Q: How does a binder grip a surface where oily side chains lie among charged groups and exposed backbone? That is the problem this site on a bacterial DUF4325 domain-containing protein poses for a nanobody.

The target: MKIVIKDTFSKDYITREAGEKLRNMIIQSNEVLTIDFSNTKIASTSFFDEAFAKLSDEKIQKKWKDFICIININELDKKLLIQITKNRNVDLF

The starting nanobody: EVQLQASGGGLVQAGGSLRLSCAASRSLSSIKYMGWYRQAPGKQRELVASIFSSGTKYYPDSVKGRFAISRDNAENTVYLQMNSLKPEDTAVYYCNTITRSPREFWGQGTQVTVSS

Here is the predicted structure of the unmutated complex.
């Protein structure tokens, strides 16, 4: 299943609310997810924390790097995402 | 850049088997993910098998138990073994990869036709 961030959050939400919505989509999915960051400039600790770092708090746990495929993320956002998820032991790469 | 070469399609009778190959232009150790997808005319492209670098595999229920994905690191090739083929398996089959960068690359399709 493919989630295109810009299509899903058509107003370019980079808020905790958008992050929480994405996290709920992740935990409800029964299939491998591709999350496409094409044409985005997130630069938001709030969004990445809610969407991905807080996966560590969910009742459902998976080896997330074997379930989630992140594509087309720019270099700055990738570094930020890795930094935010590192302390929560959420490995996406 | 990763170039993918999909091959092994053809015409087969219902109940038959085919093996598809997807040869990658660089080492599979640099790749996070390889997937096989199919698209029948007028339908959405759908995943039929995937394998992560860890060896973790996924199949949708429509092919589970009939299709098997495997890889050969020495040949830089991922295979899709398709058994007990049905007319509804008729489609163009595509392989893709996601690198550790991460970037997504697609191969050309190979036609699979299952006659009744």
């Amino acid at each position: 299943m493919k989630i295109v961030i810009k299509d899903t959050f058509s107003k370019d939400y980079i808020t905790r609310e958008a992050g929480e919505k994405l996290r709920n989509m992740i935990i409800q999915s029964n299939e491998v997810l591709t999350i496409d960051f094409s044409n985005t400039k997130i630069a938001s600790t709030s969004f990445f924390d809610e969407a991905f770092a807080k996966l560590s708090d969910e009742k459902i746990q998976k080896k997330w790097k074997d379930f989630i495929c992140i594509i087309n993320i720019n270099e700055l956002d990738k570094k930020l995402l890795i930094q935010i998820t590192k302390n929560r032991n959420v490995d996406l790469f | 850049e990763v170039q993918l070469q999909a091959s092994g399609g053809g015409l087969v009778q219902a109940g038959g088997s085919l093996r598809l190959s997807c040869a990658a232009s660089r080492s599979l150790s640099s790749i996070k993910y390889m997937g096989w997808y199919r698209q029948a005319p007028g339908k959405q492209r759908e995943l039929v098998a995937s394998i992560f670098s860890s060896g973790t595999k996924y199949y949708p229920d429509s092919v589970k138990g009939r299709f098997a994905i495997s890889r050969d690191n020495a040949e830089n090739t991922v295979y899709l073994q398709m058994n007990s083929l049905k007319p509804e398996d008729t489609a163009v089959y595509y392989c893709n990869t996601i690198t550790r960068s991460p970037r997504e690359f697609w191969g050309q399709g190979t036609q699979v036709t299952v006659s009744s």

A: It has to cover the oily parts while finding partners for the polar ones. Every structure and binding outcome here is a prediction from a modelled interface, not a measurement. Numbering runs sequentially along each chain, with no antibody scheme. Replacements are made in the best nanobody so far, the template.

Q: What comes of tyrosine 33 to glutamate with glutamate 104 to serine?

A: Predicted binding is greatly reduced. In the template, Tyr33 rests on the target's Cys69, while Glu104 forms a salt bridge with its Lys2 and touches its Ile71. The variant has no reliable modelled placement, so lost packing and charge pairing are only likely causes.

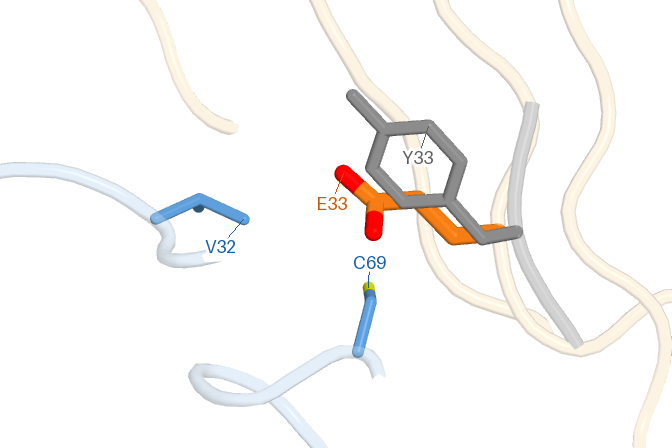
Tyrosine 33 to glutamate, overlaid on the template's pose near target Val32 and Cys69, with the old side chain gray, the new orange and target residues blue. The close-ups each come from a single predicted structure, whose polar contacts are dashed; the text follows the consensus of the predictions, so the two can differ.

Q: And serine 54 to aspartate with proline 102 to isoleucine?

A: This pair comes out far behind in the prediction. Ser54 hydrogen-bonds to the target's Asp66, and Pro102 lies against its Ile73. The new contacts are uncertain, but an aspartate facing Asp66 could repel it.

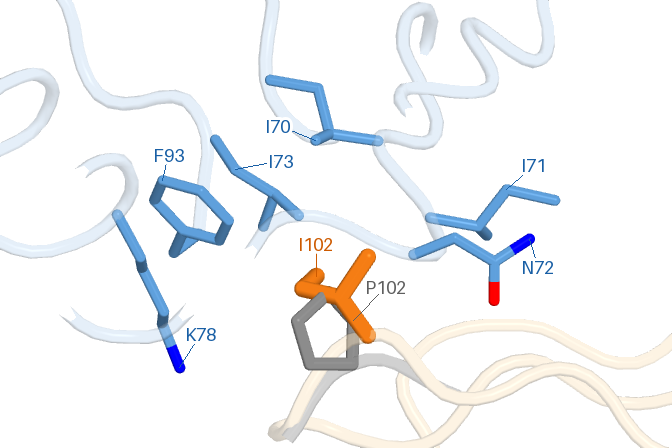
Proline 102 to isoleucine, overlaid on the template's pose near target Ile73 and Phe93.

Q: What about serine 50 to asparagine with proline 102 to phenylalanine?

A: Predicted binding is improved, and this becomes the template. Position 50 only grazes the target's Val32, before and after. Phe102 reaches beyond the target's Ile73 to Ile70, Lys78 and Phe93, and its backbone hydrogen-bonds to that of Asn72, though the binder's Ser101 loses its backbone bond to Lys78. Position 102 seems the likelier contributor, but neither replacement is isolated.

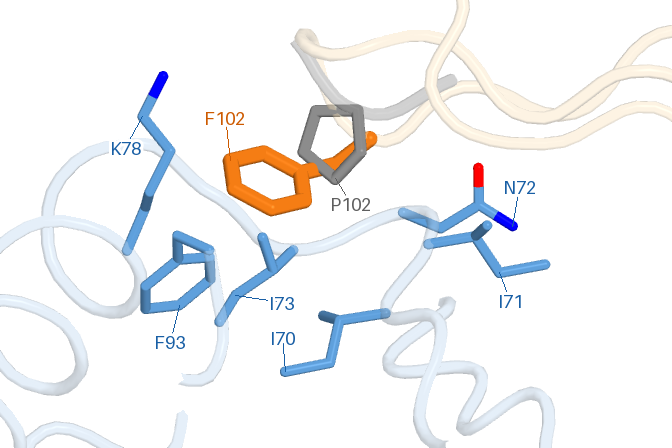
Proline 102 to phenylalanine among target Ile70, Asn72, Ile73, Lys78 and Phe93.

Q: How does lysine 32 to glycine fare with serine 54 to arginine?

A: It is expected to be a much weaker binder. Lys32 donates hydrogen bonds to the target's backbone at Lys65, Ile68 and Leu92, which glycine has no side chain to reach. Arginine may also crowd the space beside target Asp66, though the variant's position is unresolved.

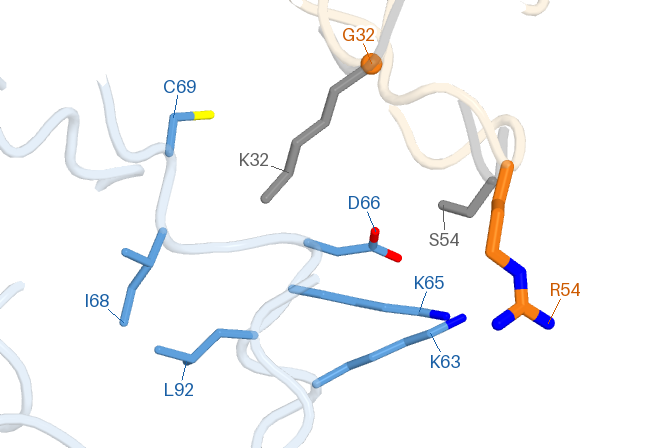
Lysine 32 to glycine and serine 54 to arginine, overlaid on the template's pose near target Asp66, Ile68 and Leu92.

Q: Take phenylalanine 52 to leucine, isoleucine 98 to valine, phenylalanine 102 to methionine and glutamate 104 to glutamine. What happens?

A: Together they are predicted to destabilize the complex severely. Phe52 covers the target's Val32, Asp66 and Cys69, and Ile98 its Cys69 and Ile71. No dependable arrangement emerges, but smaller side chains may loosen that cover, while the ring at 102 and the charge at 104 also disappear.

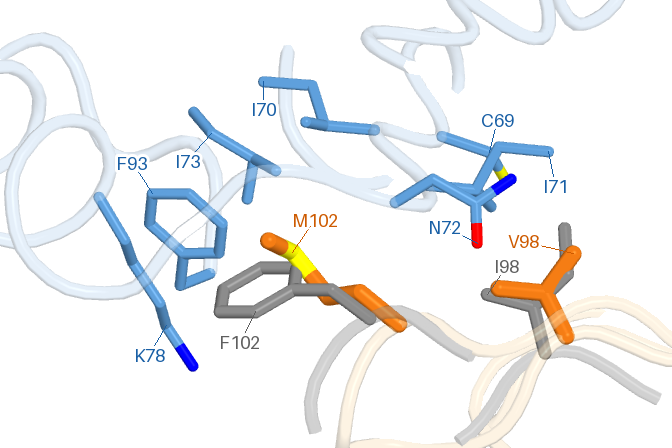
Phenylalanine 102 to methionine and isoleucine 98 to valine near target Cys69, Ile71 and Ile73.

Q: And tyrosine 58 to alanine, phenylalanine 102 to leucine, arginine 103 to tyrosine and glutamate 104 to asparagine?

A: The prediction puts this variant far behind, without a trustworthy fit. Tyr58 leans on the target's Val32 and Asp66 and hydrogen-bonds to the latter's backbone, while Arg103 has no consistent partner. Losing that tyrosine, the Phe102 ring or the Glu104 salt bridge could each matter.

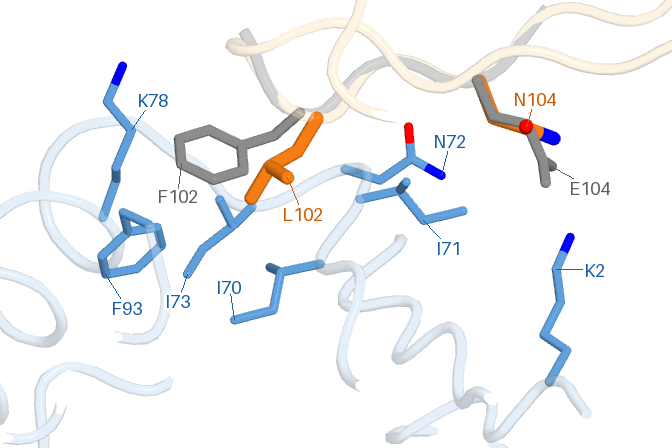
Phenylalanine 102 to leucine and glutamate 104 to asparagine, overlaid on the template's pose near target Lys2, Ile71 and Ile73.

Q: Suppose serine 54 to arginine comes with phenylalanine 102 to isoleucine?

A: Predicted binding is sharply reduced, and the geometry is uncertain. The small hydroxyl facing target Asp66 is gone, and isoleucine, branched close to the backbone, may disturb the bond to target Asn72.

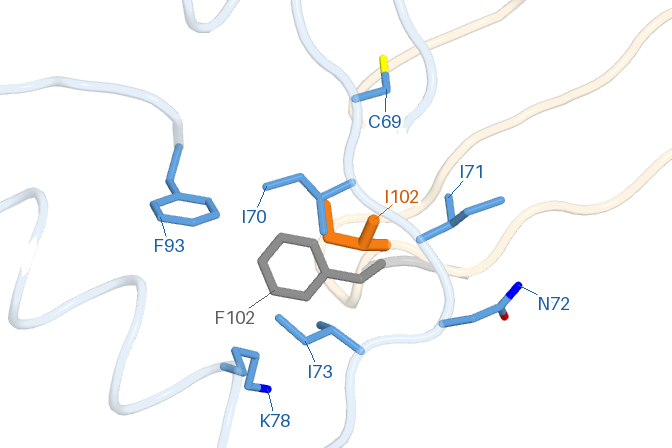
Phenylalanine 102 to isoleucine, overlaid on the template's pose near target Asn72 and Ile73.

Q: What of lysine 32 to tyrosine with glutamate 104 to aspartate?

A: A far weaker binder is expected, with no clear placement. Tyrosine probably cannot mimic lysine's ammonium group among the target's backbone carbonyls. Aspartate keeps its charge but may fall short of target Lys2.

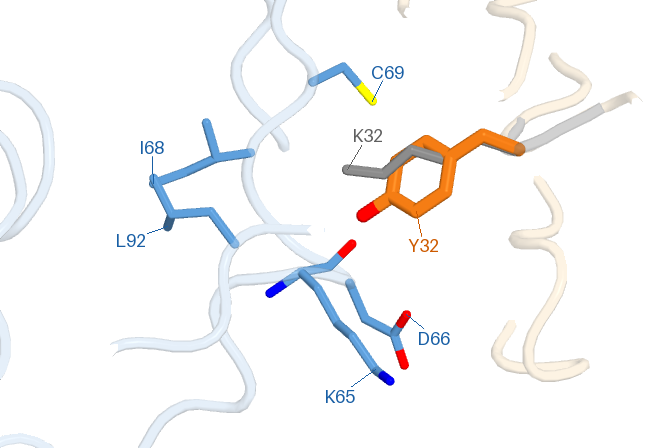
Lysine 32 to tyrosine, overlaid on the template's pose near target Lys65, Ile68 and Leu92.

Q: And phenylalanine 52 to histidine with phenylalanine 102 to tryptophan?

A: These are predicted to destabilize the complex greatly. Histidine brings polarity to the target's Val32 and Cys69, and tryptophan may be too bulky beside its Ile73 and Phe93. Without a credible structure, both reasons remain inferences.

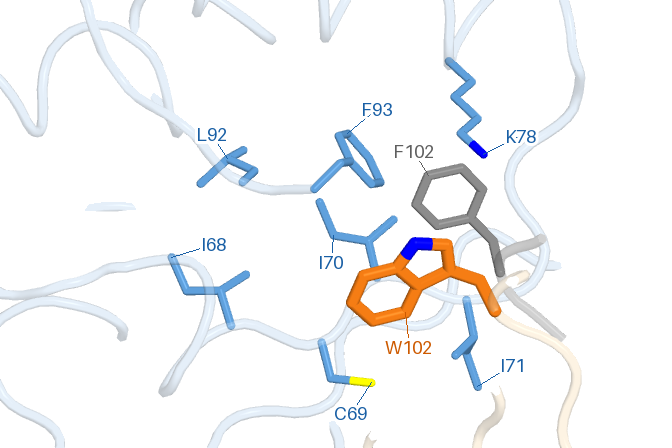
Phenylalanine 102 to tryptophan near target Ile70, Lys78 and Phe93.

Q: How about lysine 32 to tyrosine, serine 54 to threonine, tyrosine 58 to glycine and isoleucine 98 to leucine?

A: This set falls far behind in the prediction and cannot be placed reliably. Threonine keeps a hydroxyl and leucine stays oily, so suspicion falls more on losing Lys32's hydrogen bonds and Tyr58's packing, but the effects cannot be separated.

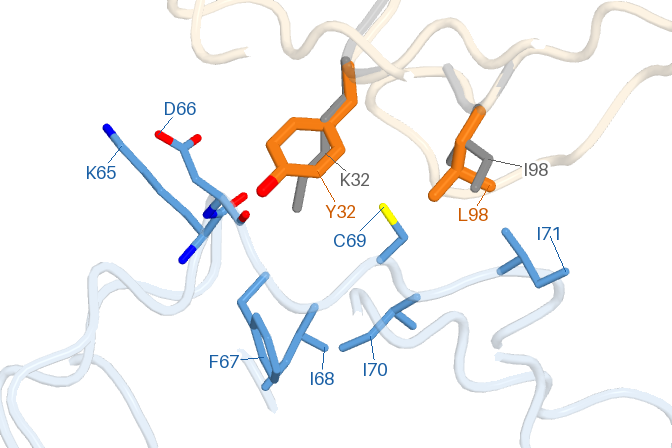
Lysine 32 to tyrosine and isoleucine 98 to leucine, overlaid on the template's pose near target Ile68, Cys69 and Ile71.

Q: What does phenylalanine 102 to alanine do?

A: It is expected to give a stronger binder, which becomes the template. The ring's packing against target Ile70, Ile73, Lys78 and Phe93 vanishes, while the backbone bond to Asn72 stays. The ring is therefore dispensable in the model. Contacts alone do not explain the gain; perhaps alanine lets the CDR3 loop settle more easily.

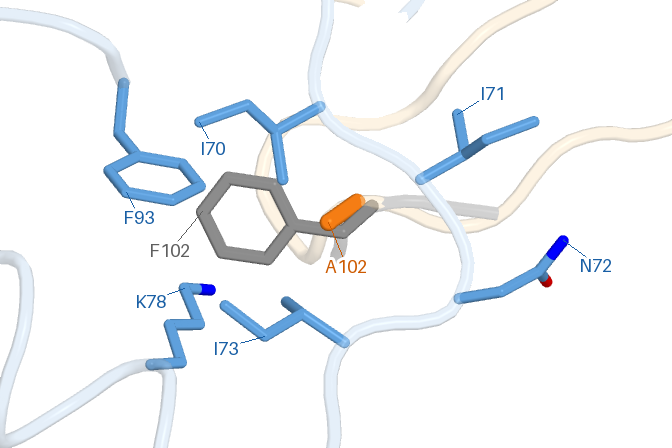
Phenylalanine 102 to alanine beside target Asn72, Ile73 and Phe93.

Q: And phenylalanine 52 to methionine, serine 54 to asparagine, tyrosine 58 to serine and glutamate 104 to methionine?

A: Predicted binding is heavily reduced. The variant gives up the rings over the target's Val32, the hydroxyl facing its Asp66 and the charge facing its Lys2. Any could be responsible, and the new contacts are unclear.

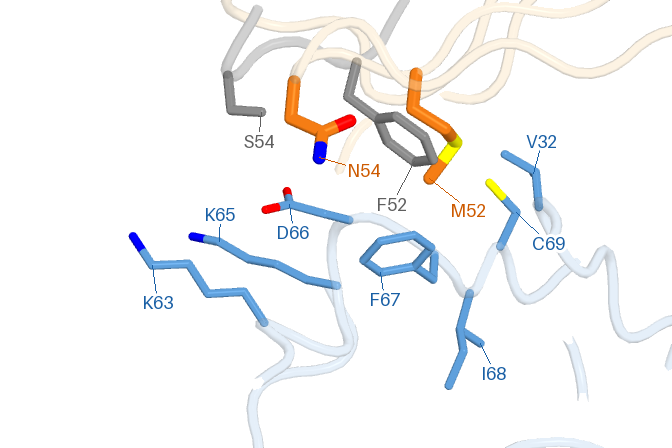
Phenylalanine 52 to methionine and serine 54 to asparagine near target Val32, Asp66 and Cys69.

Q: What follows from threonine 56 to histidine with alanine 102 to phenylalanine?

A: The variant comes out far behind in the prediction, with no settled fit. Thr56 touches and hydrogen-bonds to target Asp66, where histidine may be too large. An earlier template accommodates Phe102, which points toward histidine, although restoring the ring probably costs something too.

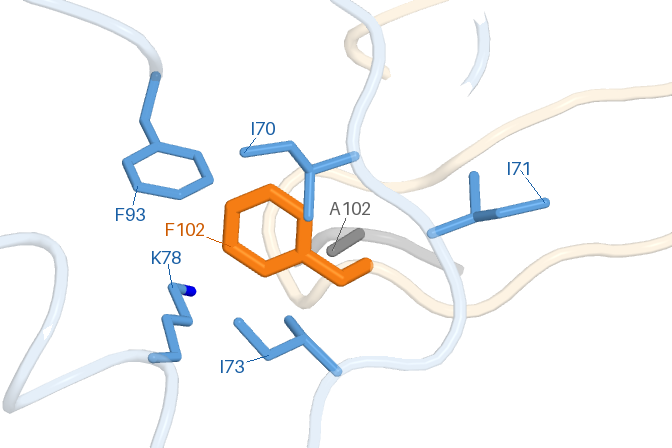
Alanine 102 to phenylalanine near target Ile70, Ile73 and Phe93.

Q: And glutamate 104 to glutamine by itself?

A: That is predicted to destabilize the complex greatly. Gln104 still touches the target's Ile71, but the salt bridge to its Lys2 is lost. Since the side chains are nearly the same shape, the negative charge appears to be what counts.

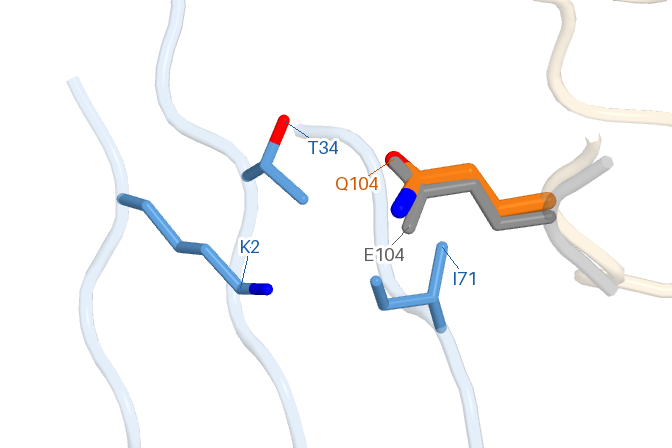
Glutamate 104 to glutamine near target Lys2, Thr34 and Ile71.

Q: What about tyrosine 33 to phenylalanine, methionine 34 to histidine, threonine 56 to alanine and tyrosine 58 to methionine?

A: This variant comes out ahead in the prediction and becomes the template. Phe33 meets target Val32 as well as Cys69, and Met58 shifts from target Val32 to Glu31. Ala56 stays against target Asp66 without the hydrogen bond, and position 34 still has no steady contact. The binder's Phe52 and Ala102 also gain the target's Phe67 and Ile71, respectively. Snugger nonpolar packing may be the reason, but no single replacement can take the credit.

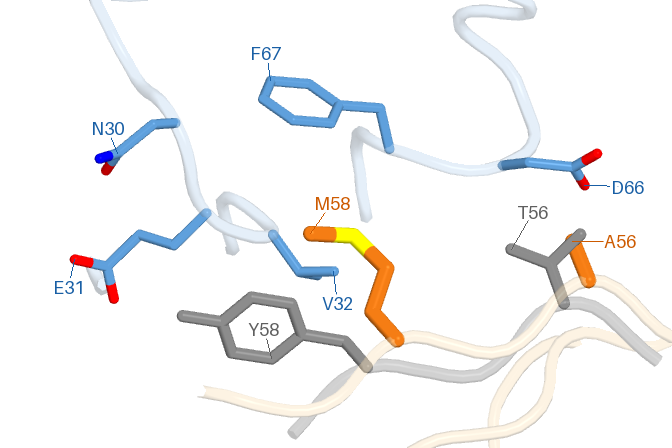
Tyrosine 58 to methionine and threonine 56 to alanine near target Glu31, Val32 and Asp66.

Q: How does phenylalanine 33 to isoleucine fare?

A: It is expected to be a much weaker binder, and its placement is uncertain. Tyrosine and phenylalanine both fit against target Cys69, so a flat ring seems to matter beyond oiliness alone.

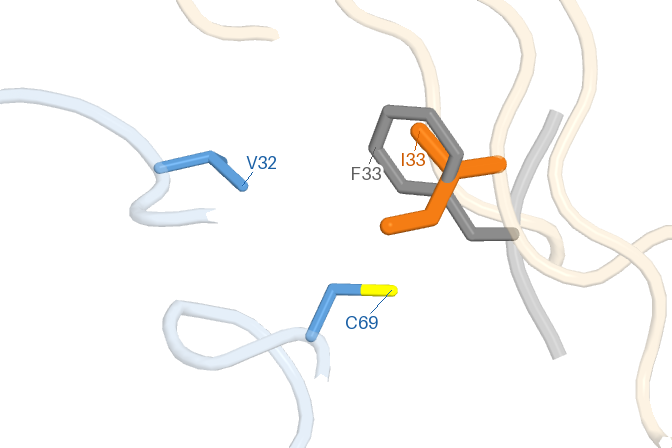
Phenylalanine 33 to isoleucine beside target Val32 and Cys69.

Q: Which design is best overall?

A: The one carrying Phe33, His34, Asn50, Ala56, Met58 and Ala102. Its predicted binding is greatly improved over the start, with moderate confidence in the modelled interface.

Its sequence: EVQLQASGGGLVQAGGSLRLSCAASRSLSSIKFHGWYRQAPGKQRELVANIFSSGAKMYPDSVKGRFAISRDNAENTVYLQMNSLKPEDTAVYYCNTITRSAREFWGQGTQVTVSS

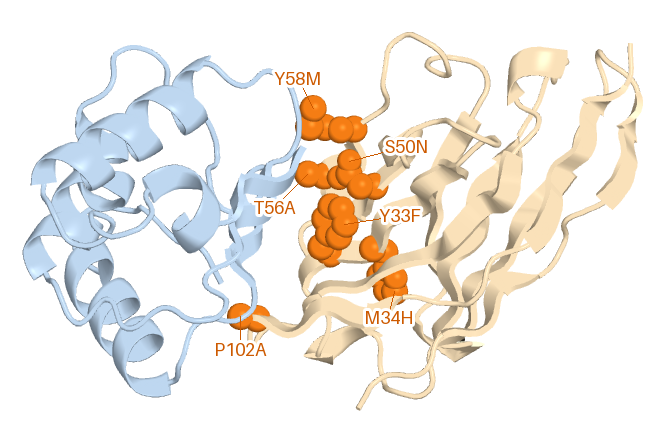
The final complex, with the target pale blue, the binder pale orange and side chains that differ from the start as orange spheres.

Q: So what does this target want from a binder?

A: The predictions most directly favor glutamate at 104 for the target's Lys2, an aromatic ring at 33 over its Val32 and Cys69, and a small alanine at 102, whose backbone pairs with its Asn72. Combined replacements suggest, less firmly, keeping Lys32 for the target's exposed backbone, Ser54 for its Asp66, and Phe52 and Ile98 for the oily patch around its Cys69. Alanine at 56 and methionine at 58 are accommodated. The predictions argue against neutralizing 104 or removing the ring at 33, and more tentatively against bulk at 54 or 56.